Student: The target is a nuclear receptor ligand-binding domain protein from Strongyloidea nematodes, represented by this sequence: MLYPLNFTSIRHVLEDPSVLDGKRTEMRYDSFREVEPSELQAIAHRNLISAIDWVDHLFDIMDIQNLDDKIATVKHCFAPLMVFCFSVITAKNTNKHDIVTLCNYGYVRRDCDVRWNEPYHFGNRLAERALDELISPFRRMNIKEEEAALMKAIIIANPCKLSGLPT

The starting design is a 66-residue minibinder: MSKREEIKEEFKEMSKNGELVVELIDQLYEVRGEDDDDTVEALMITLQIAYEDRDAIIKSFGPYLK

A model of the two together, with the target as the first chain:
Amino acid sequence: MLYPLNFTSIRHVLEDPSVLDGKRTEMRYDSFREVEPSELQAIAHRNLISAIDWVDHLFDIMDIQNLDDKIATVKHCFAPLMVFCFSVITAKNTNKHDIVTLCNYGYVRRDCDVRWNEPYHFGNRLAERALDELISPFRRMNIKEEEAALMKAIIIANPCKLSGLPT
Amino acid sequence: MSKREEIKEEFKEMSKNGELVVELIDQLYEVRGEDDDDTVEALMITLQIAYEDRDAIIKSFGPYLK
Repeated sequence: MLYPLNFTSIRHVLEDPSVLDGKRTEMRYDSFREVEPSELQAIAHRNLISAIDWVDHLFDIMDIQNLDDKIATVKHCFAPLMVFCFSVITAKNTNKHDIVTLCNYGYVRRDCDVRWNEPYHFGNRLAERALDELISPFRRMNIKEEEAALMKAIIIANPCKLSGLPT
Repeated sequence: MSKREEIKEEFKEMSKNGELVVELIDQLYEVRGEDDDDTVEALMITLQIAYEDRDAIIKSFGPYLK
């Protein structure tokens, strides 16, 4: 039996977006509840739906119809796109220096990796690094929605030869 | 070479789809300000950092990306 993406592969969704009818729930960032690690699957799934839609839309604008390229692009860009989106939304929706807002009314704390004592969840100081290296600059720059959309498009264009690049 | 052209060349070389990236950088300048090299460069650096953080995301969410 196939198992999540909830009985639907990325290919299936791209071939027929209506299979996700009713599953594009509003992504809410008014965050009053700390996320538990057990919720990360649902958060990832909702963000993956958004990434699929973004890639599909961008390829449509570029008049690129190769389905295998779309699938590969979704898989490659999901992680950086998710980090970027969390960071922009956090920067625009709160001034708190110790939380990262997620899409389901939840947040994680700057030190959640230590508090959770889990090697996989928000490891490598992800929340702390996002706050200091992405969210703080986005606040200083007063990043706008138009700029965020262009940055998402650049992420999907896959400038992924970045190992060793100076900061 | 202008700073704008330096930014475009640097990210073009690093990108799989470099010609598209150059066009999108030009659109960033249009939205932010045609002379605002400092802000455009800072935005492009945040992109780099987002890519560096992807390993932590893959570890956290990896089973759901297959």

Where does it sit?

Tutor: On a largely helical, hydrophobic surface. Binder helix 2 lies against target Leu150, Ile154 and Ala157, while helix 3 runs from target Met141 past Pro80 to Ala44. Binder Arg32 and Asp53 form salt bridges with target Glu147 and Arg129, respectively. All structures and binding effects here are computed, not measured in a laboratory.

Student: Tell me whether N17T/L28I raises binding.

Tutor: It doesn't; it lowers predicted binding. Binder Thr17, in a loop, only grazes the target, as asparagine does. On helix 2, Ile28 keeps target Leu150 but trades Glu147 for Met151, and the binder shifts. The branched isoleucine may fit less well, but either change could be responsible.

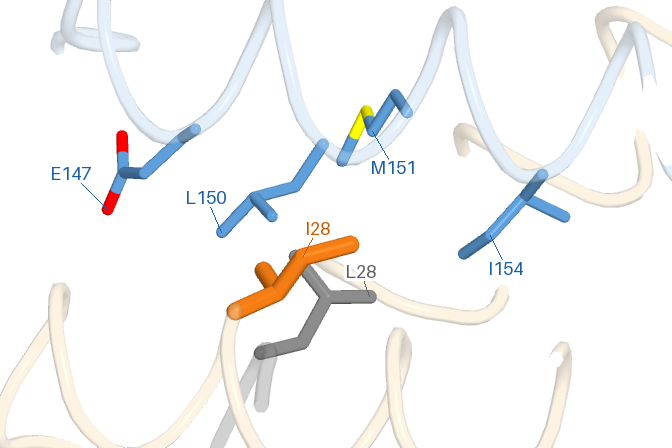
L28I beside target Glu147, Leu150 and Met151, with the old side chain gray, the new one orange and target residues blue. Each close-up shows one of several predicted models, with close polar atoms joined by dashes; the discussion ignores those that don't recur across predictions.

Student: Is binding enhanced in the I57V/F61I variant?

Tutor: No, it is predicted to diminish. Both helix 3 side chains shrink: position 57 loses target Val83, and position 61 loses target Leu40 and Phe122. Together they probably underfill this hydrophobic patch.

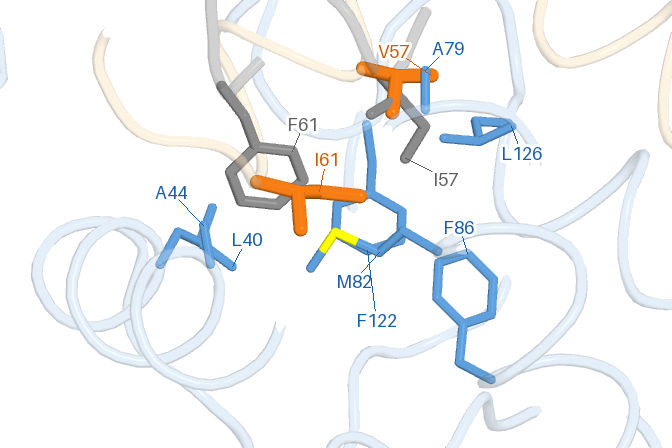
I57V/F61I among target Leu40, Ala44, Ala79, Met82, Phe122 and Leu126.

Student: Does Y51F impair binding?

Tutor: No, modelled binding is left intact. Binder Tyr51, on helix 3, rests against target Pro80, Pro159, Cys160 and Leu162 and hydrogen-bonds to the backbone of Ile155. Phenylalanine lacks the hydroxyl and meets target Ser163 instead, so those contacts seem dispensable. Without a gain, the change isn't kept.

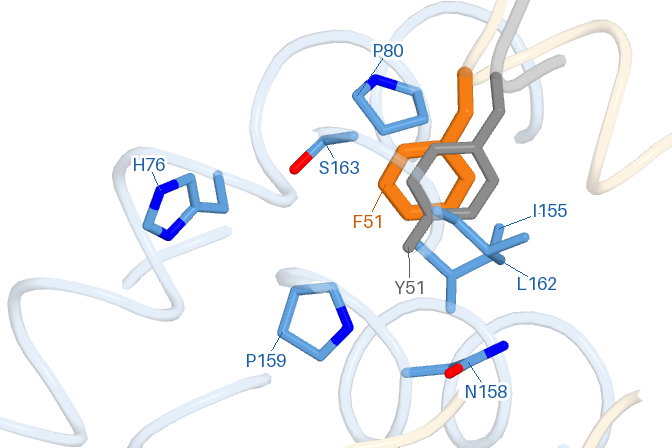
Y51F near target Pro80, Ile155, Pro159, Leu162 and Ser163.

Student: Does L24Q/L28A do anything to binding at all?

Tutor: Yes, it greatly weakens predicted binding. Binder Gln24 still lies against target Ala153 and Ile154, but brings a polar amide to a nonpolar surface. Binder Ala28 hardly reaches target Glu147 and Leu150, which leucine covers. Both changes plausibly hurt.

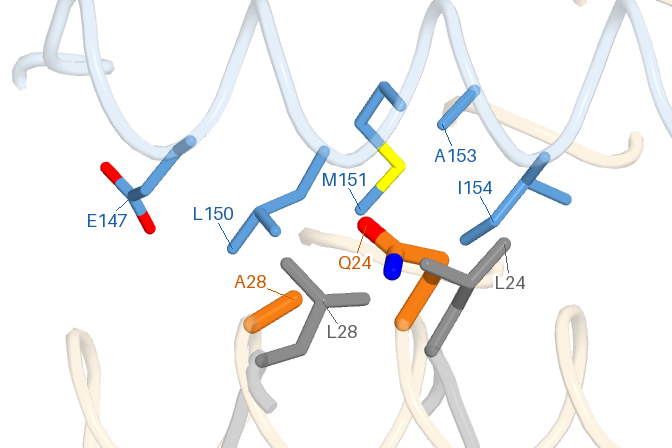
L24Q/L28A facing target Glu147, Leu150, Ala153 and Ile154.

Student: Does E13R raise binding?

Tutor: It doesn't; computed binding is flat. Binder Glu13, on helix 1, just brushes target Lys161. Arg13 hydrogen-bonds to that residue through its own backbone and the binder shifts, with no net benefit.

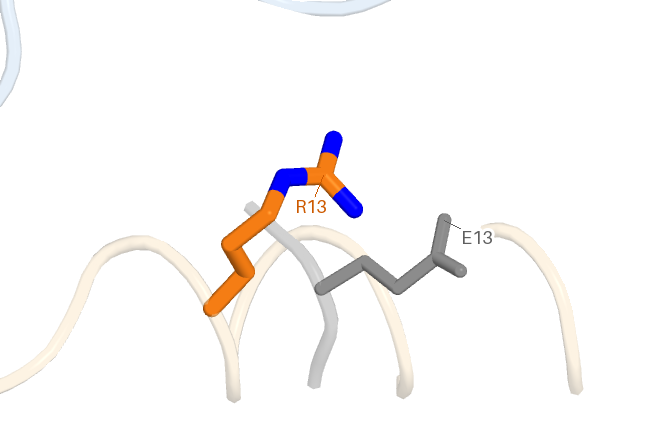
E13R, with no target residue near enough to be drawn.

Student: Is binding enhanced by Y51V?

Tutor: No, it is essentially unaltered in the prediction. Like phenylalanine, valine exchanges the tyrosine's contacts for target Ser163, and here the binder resettles. Even the aromatic ring appears unnecessary.

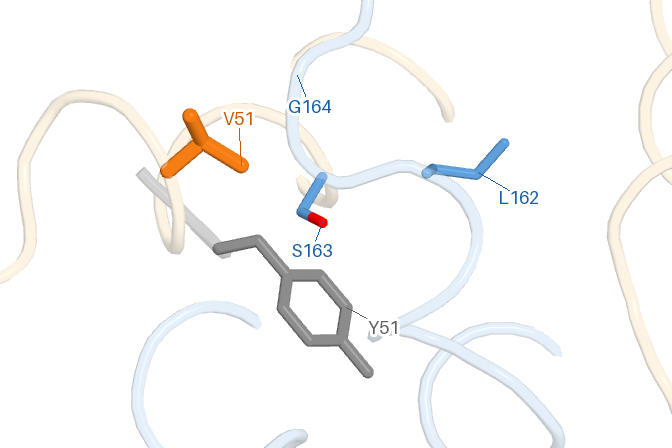
Y51V near target Leu162, Ser163 and Gly164, with the old binder laid onto the new pose.

Student: Does E10M impair binding?

Tutor: No, binding is expected to hold. Binder Glu10, on helix 1, has no lasting contact, whereas methionine reaches target Leu165. That peripheral contact may bury too little to matter.

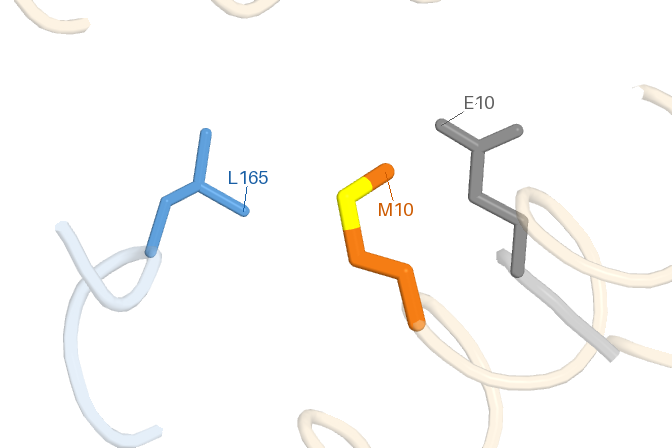
E10M beside target Leu165.

Student: Does S15F have any effect on binding?

Tutor: Not really, it's predicted to be neutral. The binder's loop serine skims target Asn158, while phenylalanine settles against Asn158 and Leu162. The binder moves and its Met14 loses target Leu162, so gains and losses may cancel.

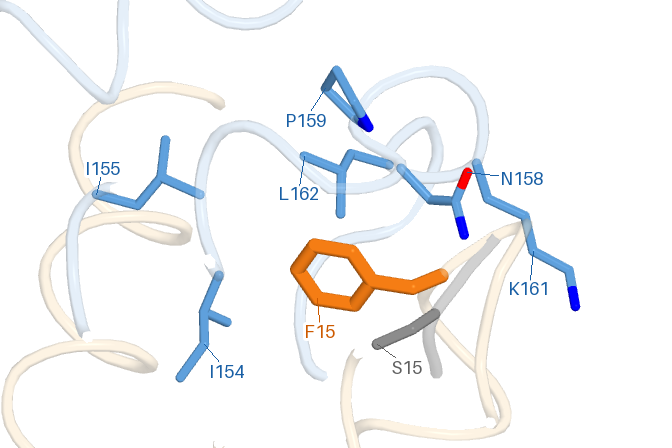
S15F near target Asn158, Pro159, Lys161 and Leu162.

Student: Say whether L20F raises binding.

Tutor: It doesn't; modelled binding stays level. On helix 2, phenylalanine keeps the leucine's contacts with target Met62 and Ala157 and adds Ile61. There seems to be room for a larger hydrophobic group, but no reward.

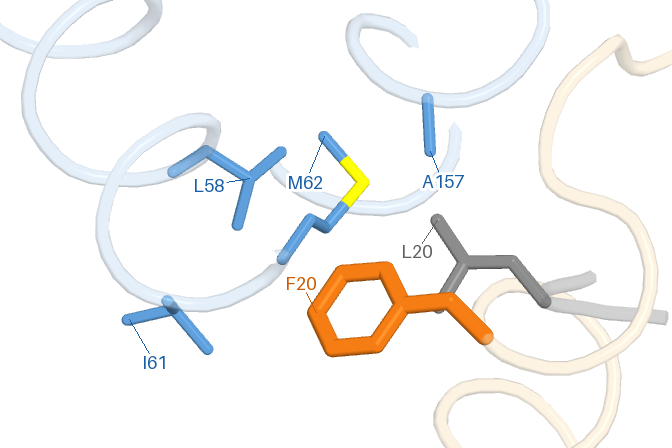
L20F among target Leu58, Ile61, Met62 and Ala157.

Student: Is binding enhanced in the Y51R/F61W variant?

Tutor: No, predicted binding is diminished. Binder Arg51 finds no stable partner, and Trp61 keeps target Ala44 and Met82 but exchanges Leu40 and Phe122 for Phe78. Position 51 tolerates other replacements, which casts suspicion on the bulky tryptophan, but those were uncharged, so arginine may contribute too.

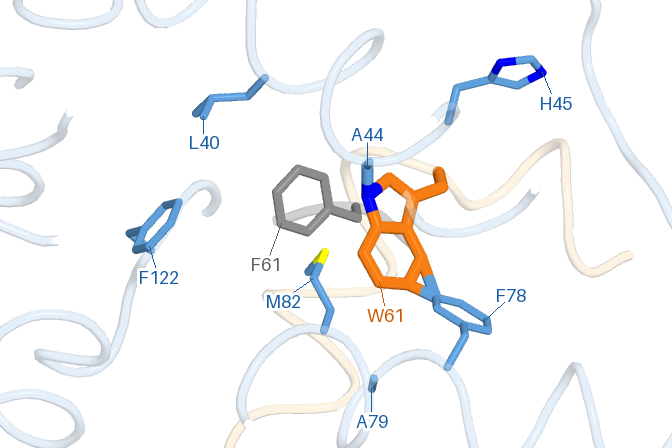
F61W among target Leu40, Ala44, Phe78, Met82 and Phe122.

Student: Does E13R/L43G impair binding?

Tutor: Yes, severely, according to the prediction. Binder Leu43, on helix 3, nestles among target Met141, Ile143 and Met151. Glycine gives up nearly all that contact and may loosen the helix. Binder Arg13 makes no consistent contact here, and E13R alone is neutral, so L43G is the likely cause.

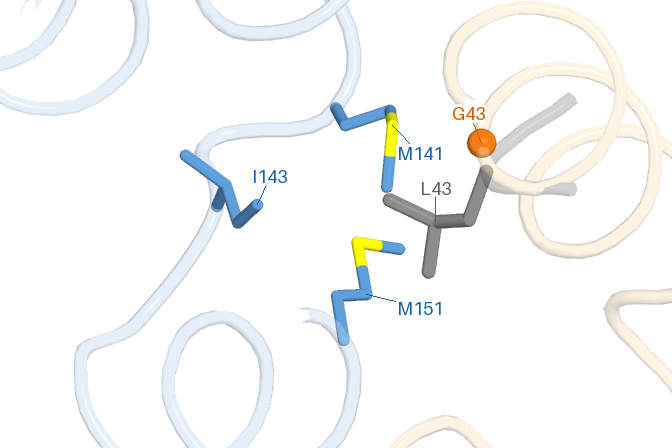
L43G facing target Met141, Ile143 and Met151.

Student: Does L65M do anything to binding?

Tutor: Not really, its computed effect is neutral. At the end of binder helix 3, either side chain leans on target Phe78, as one might expect of similarly sized hydrophobic residues. The starting sequence remains the best design so far.

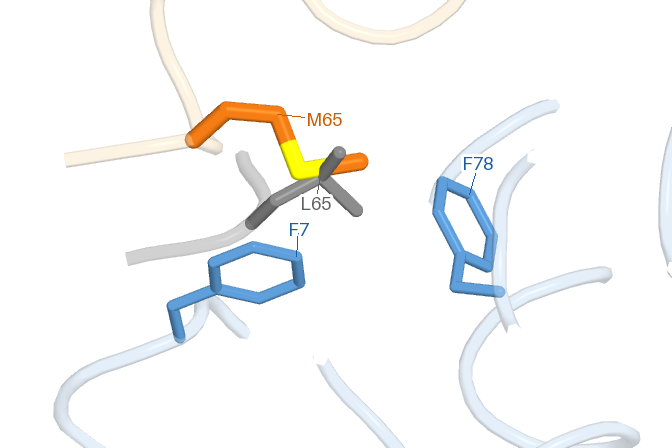
L65M beside target Phe7 and Phe78.

Student: Tell me whether A56S raises binding.

Tutor: It does, in the prediction. Binder Ala56, on helix 3, touches target Leu126. Serine instead hydrogen-bonds to the backbone of target Tyr120 and Gly123, and the pose adjusts. Loops often leave backbone groups free, and a small hydroxyl probably satisfies them without crowding. This becomes the best design so far, and A56S is carried forward.

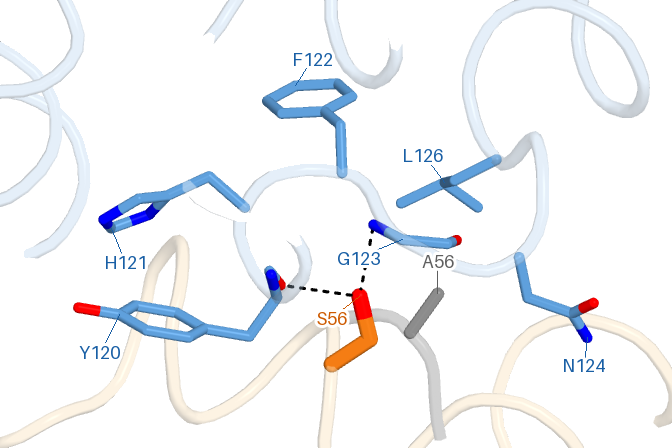
A56S beside target Tyr120, Gly123, Asn124 and Leu126.

Student: Is binding enhanced by adding I57E?

Tutor: No, it is expected to fall. Binder Ile57 sits against target Ala79, Val83 and Leu126. Glutamate keeps the first two but loses Leu126, and burying a charge among nonpolar residues is probably costly.

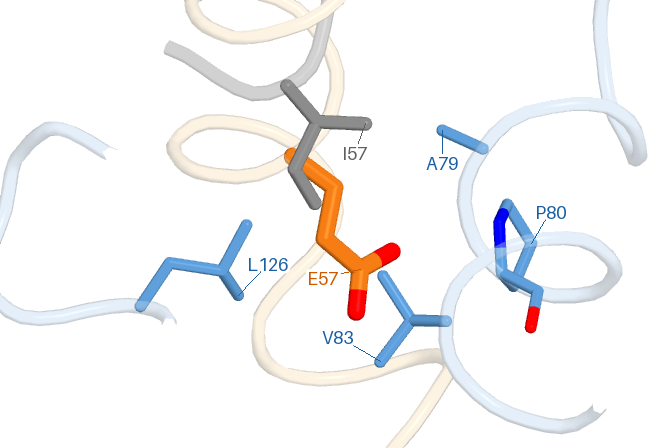
I57E among target Ala79, Pro80, Val83 and Leu126.

Student: Does N17I impair binding?

Tutor: Yes, predicted binding drops sharply. Binder Asn17 lightly touches target Ile64, Ala157 and Pro159. Isoleucine presses more closely on Ala157, but binder Ser15 loses its hydrogen bond to that residue's backbone. Asparagine may allow a loop shape that branched residues resist, which would also fit the decline with N17T/L28I.

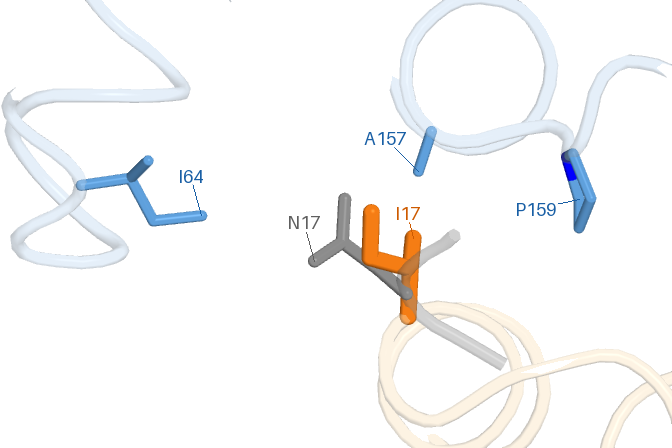
N17I near target Ile64, Ala157 and Pro159.

Student: Does D38T/A50G do anything to binding at all?

Tutor: Yes, it strengthens modelled binding. Both changes lie on helix 3. Binder Thr38 touches target Met141 just as aspartate does, while Gly50 largely gives up alanine's contact with target Ala79 and Pro80. Meanwhile, target Glu147 gains packing from binder Arg32 and Thr39, plus a hydrogen bond from Thr39. Removing a negative charge may ease the approach to Glu147, or losing a methyl may let the helix settle, but neither change is tested alone. Both join A56S in the best design so far.

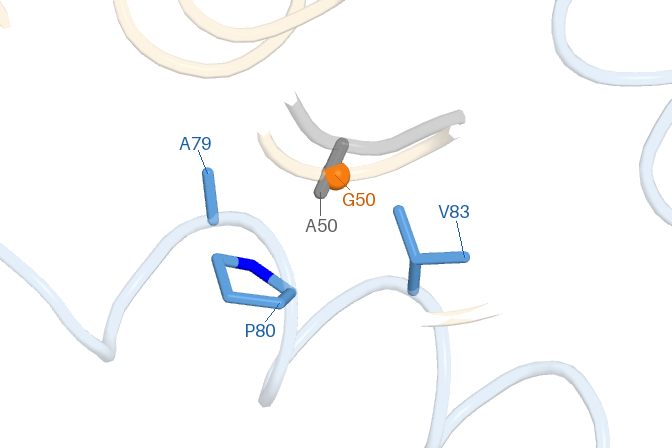
A50G facing target Ala79, Pro80 and Val83.

Student: Does M14Q raise binding?

Tutor: It doesn't; predicted binding is flat. In this design, binder Met14 on helix 1 only skirts target Asn158, Cys160 and Leu162. Glutamine lies against target Lys161 and Leu162, but extra contact at this edge again seems to count for little, and methionine stays.

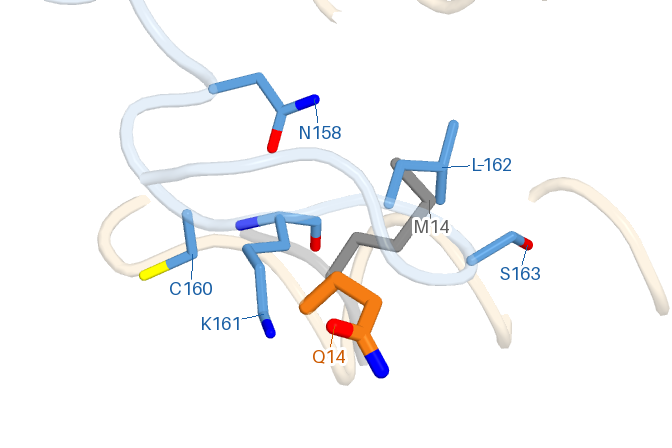
M14Q near target Asn158, Cys160, Lys161 and Leu162.

Student: Is binding enhanced by I25P?

Tutor: No, it is predicted to be far weaker. Binder Ile25 scarcely meets target Ile154, yet with proline the binder cannot be placed reliably, so there are no new contacts to interpret. Proline lacks the backbone hydrogen a helix needs and probably disrupts helix 2.

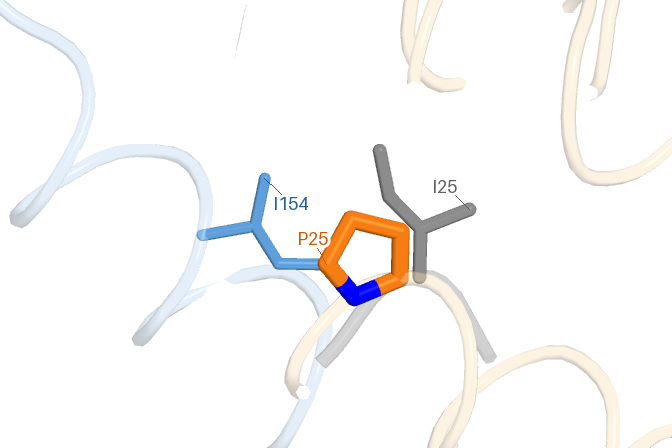
I25P near target Ile154.

Student: Which design is best overall?

Tutor: The one carrying D38T/A50G/A56S, which is predicted to bind far better than the start and has a confidently modelled interface. Its sequence is: MSKREEIKEEFKEMSKNGELVVELIDQLYEVRGEDDDTTVEALMITLQIGYEDRDSIIKSFGPYLK

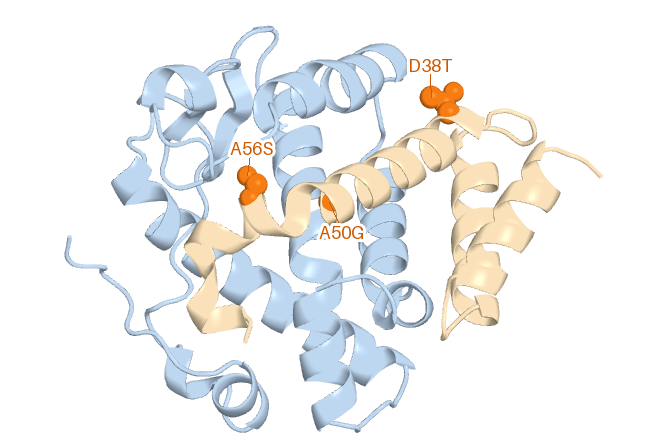
The whole final complex, with the target pale blue, the binder pale orange and the side chains changed by D38T/A50G/A56S as orange spheres.

Student: What does this target want from a binder?

Tutor: The predictions favor a broad hydrophobic face on helices 2 and 3. Binder Leu24, Leu28 and Leu43 cover the target stretch from Leu150 to Ile155. Binder Ile57 meets target Ala79, Val83 and Leu126, and binder Phe61 meets target Ala44, Phe78 and Met82. Every variant altering these five fares worse, though most carry two changes, leaving individual roles uncertain.

Around that face, they favor well-placed polar groups: binder Ser56 for the backbone of target Tyr120 and Gly123, binder Arg32 and Thr39 for target Glu147, and binder Asp53 for target Arg129. Of these, only the serine is tested directly. Binder Asn17 is worth keeping, and in the final model it hydrogen-bonds to the backbone of target Ala157. Binder Thr38 and Gly50 are favored as a pair.

The single changes at binder positions 10, 13, 14, 15, 20, 51 and 65 make little predicted difference, even when they add contacts. The predictions argue against shrinking the central hydrophobic side chains or making them polar, putting a charge at 57 or a branched residue at 17, and placing proline within helix 2.